# A Nanobody at a Helix-and-Loop Surface of RteC

On the RteC protein of *Flavobacterium*, this nanobody covers a loop, the helical segments on either side of it, and a second loop from later in the chain. The surface mixes acidic, basic and nonpolar side chains with exposed backbone.

Target sequence: MNKAKTYKIINKFFKLDQRLKKIENLLLLNESQINLSSSERCKSSYSKIELAILFYILMDEGLLFFDSADVKKNRINFQEFISENFTYRDNEGVQKKITRISRQFSECKGYTYKEKQMKFLDKLIGILMERKRKLENW

Starting nanobody: QVQLVESGGGLVQPGGSLRLSCAASRSINPNDIVGWYRQAPGKERESVASHINPWLTLYADSVKGRFTISRDNAKNTVYLQMNSLKPEDTAVYYCTTYDRWRGEESWGQGTQVTVSS

Modelled complex:
Amino acid sequence: MNKAKTYKIINKFFKLDQRLKKIENLLLLNESQINLSSSERCKSSYSKIELAILFYILMDEGLLFFDSADVKKNRINFQEFISENFTYRDNEGVQKKITRISRQFSECKGYTYKEKQMKFLDKLIGILMERKRKLENW
Amino acid sequence: QVQLVESGGGLVQPGGSLRLSCAASRSINPNDIVGWYRQAPGKERESVASHINPWLTLYADSVKGRFTISRDNAKNTVYLQMNSLKPEDTAVYYCTTYDRWRGEESWGQGTQVTVSS
């Protein structure tokens, strides 16, 4: 194979490599555009654990549910739903994306961590009772 | 933990019916979730029905309209009424309870259901 044919082959590989890199960049842009919808998520004034407690209670009491007979799959579906649709407020007051909430959900089951749930419930009950009082006086 | 013993399995022709029973060794807490799972040979265990609370019962799509879970707290027994049985329903059926507060599951030993002509 002479040198002229060798350079042609090398140049073809270089052009193919550049096209592949361009395609990879376009795929990364599409992934970024999919994630750009995160600014459209529902913002919450709750911390991550408070938001988890709220949804865990609604789920566990059967007020909200996904149509699956598998209780464990239902729990996973809720975690994904919250992560995809909500942000939470951090200690500095900044809205943050939820990448994983499974730890917070795990802390909601059982009575071992009941103090966090009790504190949250006291706060929420106070809000709900005040709403009811306003309606009664309307 | 509650000990669970299933019964009522057996051989039945397609289109037939069976009623599975699950006897508990002591009272099942009314707040516990009760359910039925099944496992066919070479397949993963799947949830068939879950009784979450008095107003919410959930079923796998494959059994909706054919199977009915029920619970008799006075008898400490959970039931699965299985109608219009198909060969695809052939499996070992397991009764389960889930303690919401402890996060603990209890499982029976299983009862074989075989649907064959």

All structures and binding outcomes here are computed predictions, not measurements. Residues are numbered sequentially along each chain, without an antibody numbering scheme. Mutations are always in the binder, and each variant is compared with its parent, the best design up to that point.

## S50N

Binder S50, in CDR2, hydrogen-bonds to the backbone of target A69. The predicted outcome of S50N is a loss of binding. The variant has no reliable pose, but asparagine may be too large for a site that fits serine's short hydroxyl side chain.

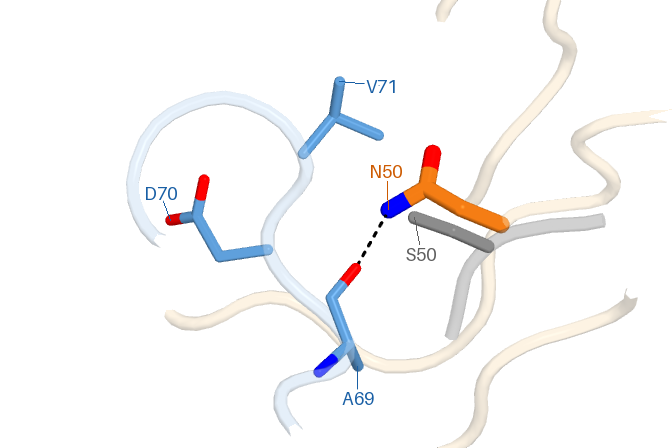
S50N near target A69, D70 and V71, with the old side chain gray, the new one orange and target residues blue. Throughout, dashed lines are the polar contacts of just the one model drawn; some don't hold up in repeat predictions, and the text doesn't count them.

## I52E and L58N

In CDR2, I52 grazes target V71, while L58 rests against target F65, S68 and A69. Modeled together, I52E and L58N appear to impair binding severely. No dependable pose emerges. Replacing two nonpolar side chains with polar ones probably sacrifices packing, though their shares cannot be separated.

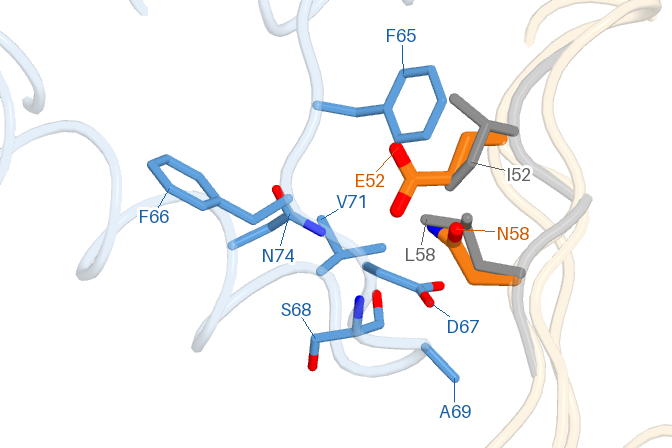
L58N and I52E, laid onto the parent's pose, near target F65, S68, A69 and V71.

## Y59K

CDR2 residue Y59 only brushes target A69. With Y59K, the modeled complex seems more loosely bound. Its pose is uncertain, and so marginal an original contact does not explain the loss.

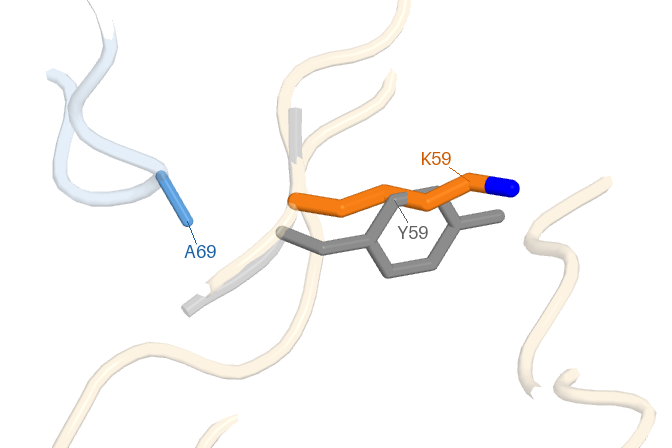
Y59K beside target A69.

## L56E and R102H

L56 in CDR2 lies against target G62 and F65, and R102 in CDR3 skims target G110 and Y111. L56E with R102H sends predicted binding down, leaving no trustworthy pose. A carboxylate would be a poor partner for the phenylalanine ring, but neither mutation is tested alone.

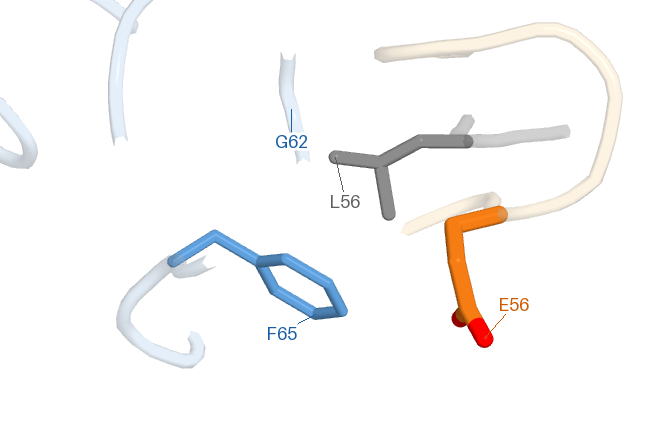
L56E beside target G62 and F65.

## Y98R

Y98, in CDR3, makes glancing contact with target R75 and K109. Relative to the parent, Y98R is predicted to reduce binding. The pose is unresolved, although repulsion between the new arginine and these two basic neighbors is a plausible cause.

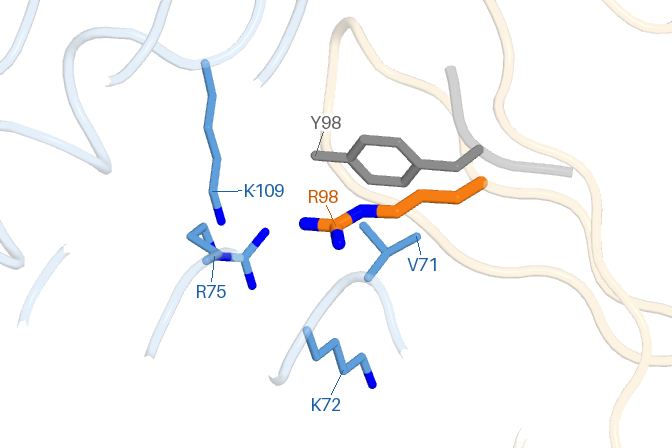
Y98R near target V71, K72, R75 and K109.

## R102G

R102G removes the CDR3 side chain that lightly touches target G110 and Y111. For this variant, the modeled interface binds about as well as before. The glycine has no lasting contact, and binder W101 loses its backbone hydrogen bond to target Y111, while binder W55 gains packing against target E61. The arginine seems dispensable, but the mutation is not kept.

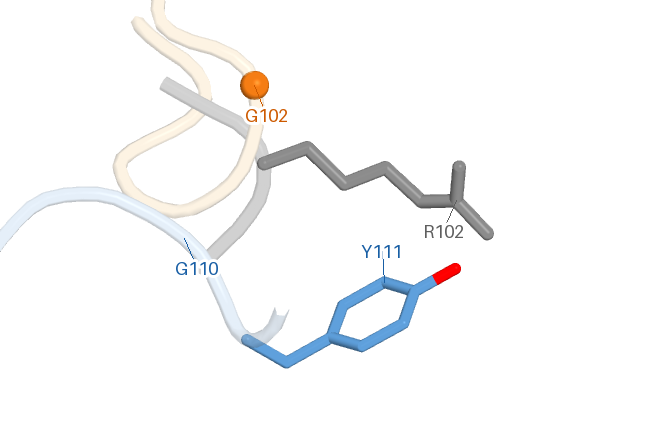
R102G beside target G110 and Y111.

## I33V

I33, in CDR1, packs against target V71. The computed outcome of I33V is weaker binding, with no well-defined pose. Valine is equally nonpolar but one carbon smaller, suggesting that this contact needs isoleucine's reach.

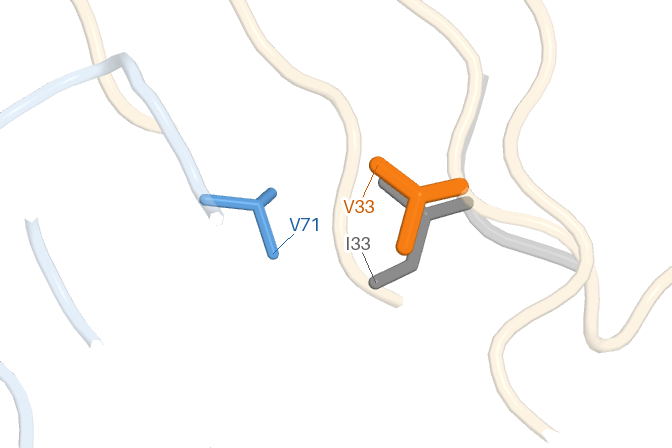
I33V beside target V71.

## L58D and W101R

L58 covers target F65, S68 and A69, while W101 in CDR3 forms a backbone-to-backbone hydrogen bond with target Y111. In the model, L58D and W101R together appear to impair binding. No convincing pose results. Aspartate would bring negative charge to a packing site near target D67 and D70, but this pair alone cannot assign the blame.

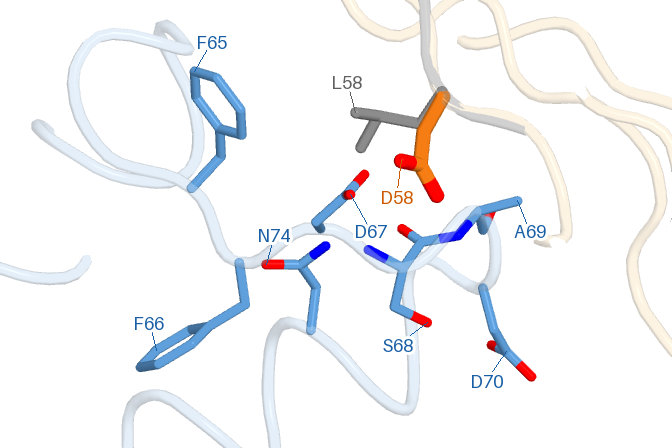
L58D, laid onto the parent's pose, near target F65, D67, S68, A69 and D70.

## W101L

W101L shrinks the CDR3 residue whose backbone bonds to target Y111. With this mutation, the predicted complex seems about as tightly bound. Leucine packs against that tyrosine, perhaps compensating for the hydrogen bond, which is no longer seen. The indole ring appears unnecessary, but the parent stays unchanged.

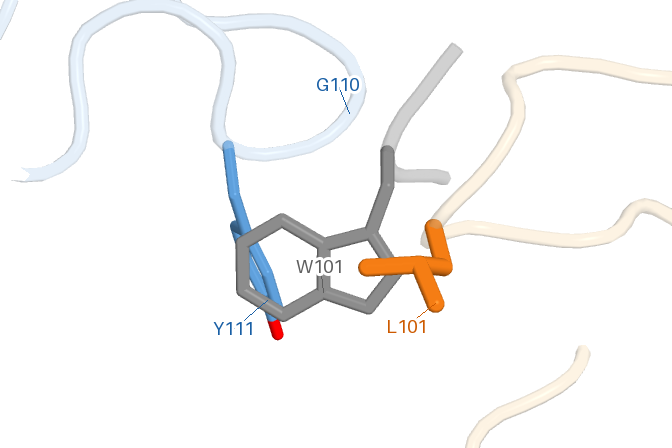
W101L beside target G110 and Y111.

## S50V

S50V removes the binder hydroxyl at the hydrogen bond to target A69's backbone. Predicted binding falls relative to the parent, and the pose is unreliable. Both polar asparagine and nonpolar valine fare worse than serine, which suggests a need for small size and a precisely placed hydroxyl.

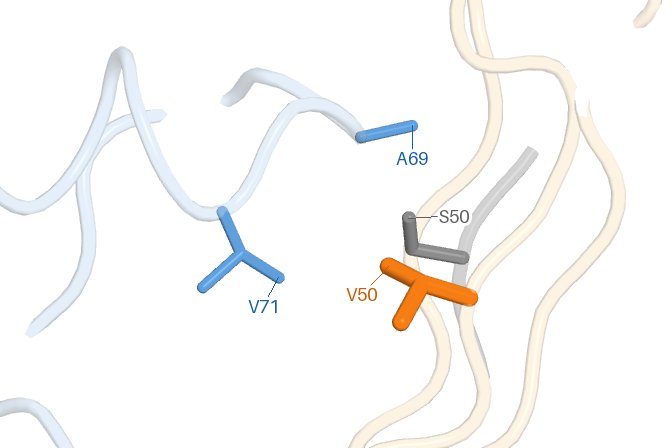
S50V near target A69 and V71.

## N53R

N53, in CDR2, hydrogen-bonds to the backbone of target E61. N53R is predicted to improve binding. The arginine bonds to the backbone of target D60, forms salt bridges with D60 and E61, and lies along E61, which binder W55 now also contacts. A long, positive side chain probably suits this acidic pair better than a short amide. This variant becomes the parent.

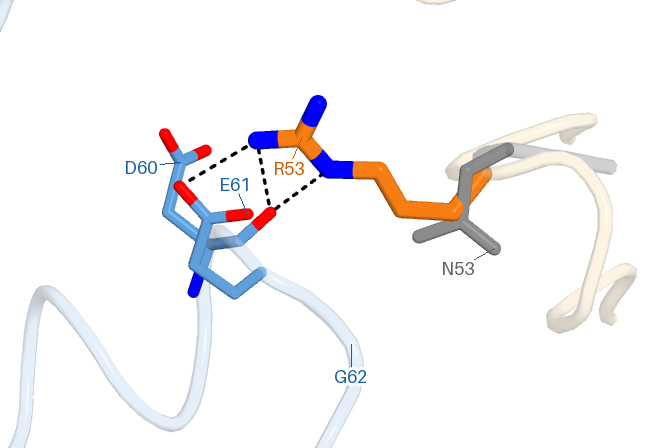
N53R near target D60, E61 and G62.

## P30S and G103D

Neither P30 in CDR1 nor G103 in CDR3 has a persistent target contact. With P30S and G103D, the modeled interface binds better. S30 remains out of contact, whereas D103 packs against target K109 and forms a salt bridge with it. That charge pair is the visible explanation, but replacing proline could also help by changing the shape of CDR1. Both mutations are carried forward.

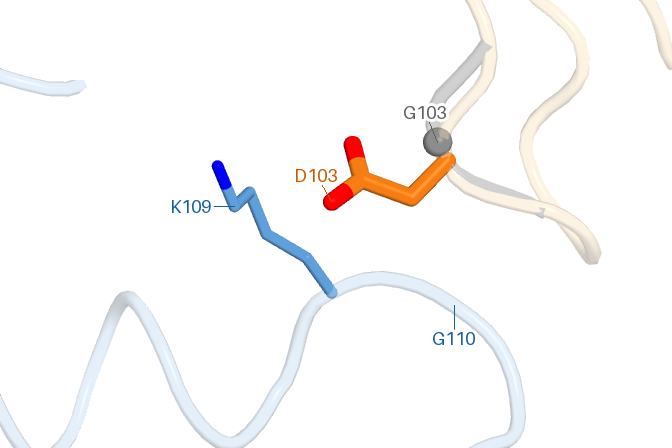
G103D beside target K109 and G110.

## R53H and L56N

Binder R53 pairs with target D60 and E61, and L56 sits on target G62 and F65. The predicted outcome of R53H with L56N is a large loss of binding. No credible pose remains. Histidine is shorter than arginine and mostly uncharged, while asparagine offers little nonpolar surface, so either or both could be responsible.

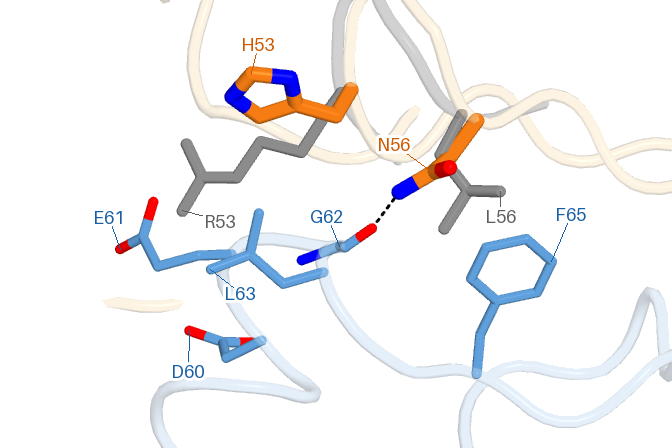
R53H and L56N near target D60, E61, G62 and F65.

## L58A

L58A trims the CDR2 side chain resting on target F65, S68 and A69. Modeled alone, it appears to weaken binding. Alanine hardly reaches S68 and A69 and loses F65 altogether. Since no polar group is introduced, lost nonpolar packing is the likely cause, and it may also contribute in the L58N and L58D variants.

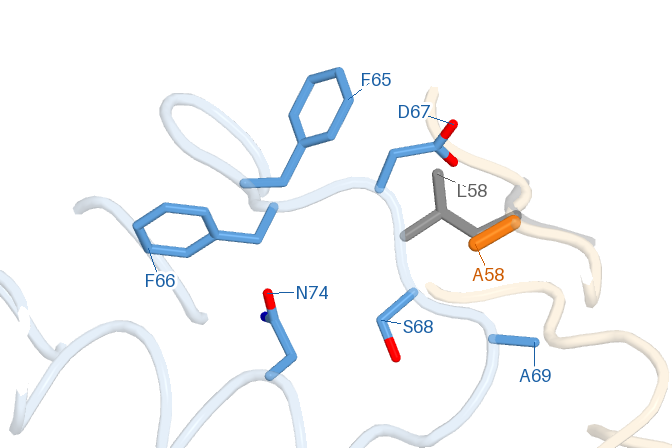
L58A near target F65, S68 and A69.

## W101R

In the current parent, W101 both packs against target Y111 and bonds to its backbone. With W101R, the modeled complex seems more tightly bound. Arginine retains both contacts, while binder R53 loses its salt bridge to target D60 and binder R100 loses a backbone hydrogen bond to target G110.

These contacts do not explain the gain, although arginine can interact favorably with aromatic rings. The result points to L58D as the liability in the earlier pairing, with the caveat that the parent differs. W101R is kept.

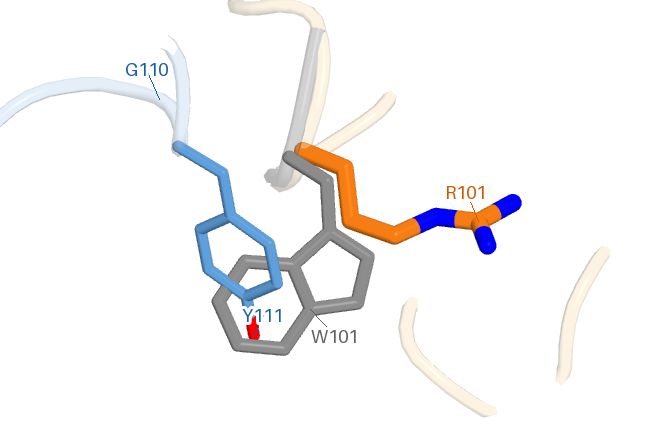
W101R beside target G110 and Y111.

## L58A in the R101 parent

L58 still contacts target F65, S68 and A69 in this parent. L58A here brings predicted binding down, and alanine again only grazes S68 and A69. Binder I52 gains packing on target V71, and binder W55 trades its packing on target E61 for a hydrogen bond to the backbone of target G62. These adjustments apparently cannot replace the leucine, which is retained.

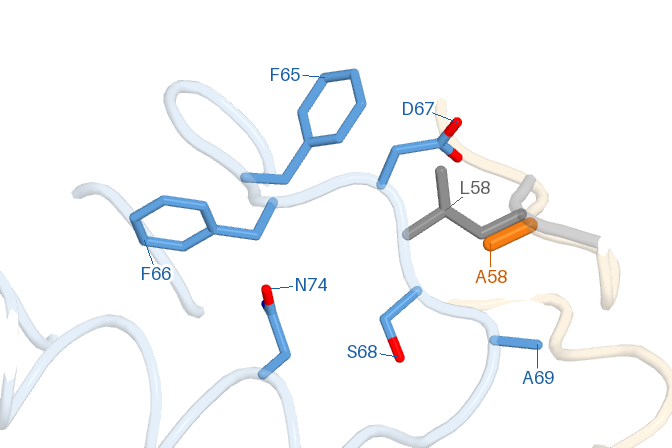
L58A in the R101 parent, near target F65, S68 and A69.

## The resulting design

The best design carries P30S, N53R, W101R and G103D. It is predicted to bind far better than the starting nanobody, with moderate confidence in the modeled interface.

Final sequence: QVQLVESGGGLVQPGGSLRLSCAASRSINSNDIVGWYRQAPGKERESVASHIRPWLTLYADSVKGRFTISRDNAKNTVYLQMNSLKPEDTAVYYCTTYDRRRDEESWGQGTQVTVSS

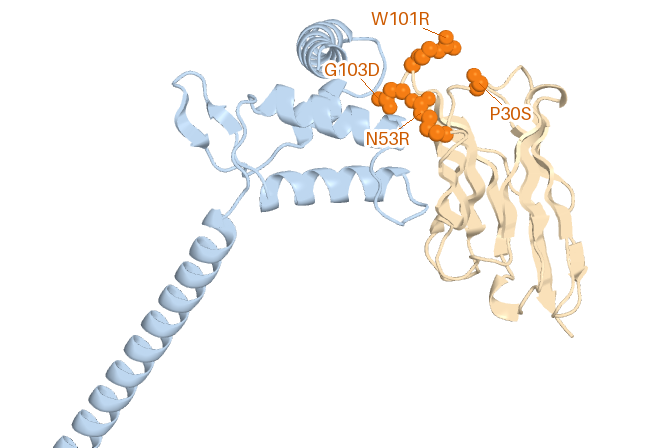
The whole final complex, with the target pale blue, the binder pale orange and the side chains that differ from the start as orange spheres.

## What the target wants from a binder

The predictions favor a close-fitting core of modest side chains: binder L56 and L58 over target F65, I33 against target V71, and S50 at the backbone of target A69, which framework S47 also bonds.

Around this core, they favor complementary charge. Binder R53 and R100, accompanied by W55, address the target's acidic D60 and E61. Binder K64 pairs with target D67, and E105 with target K72. Binder D103 lies against target K109, though its benefit is seen only together with P30S. At binder position 101, beside target Y111, leucine can stand in for tryptophan and arginine is preferred, while position 102 can do without a side chain.

The predictions disfavor shortening binder I33 or L58, enlarging S50, and replacing Y59 with lysine or Y98 with arginine, the latter near the target's basic R75 and K109. Polar replacements for binder L56 and L58 also look unfavorable, although that evidence comes entirely from paired mutations.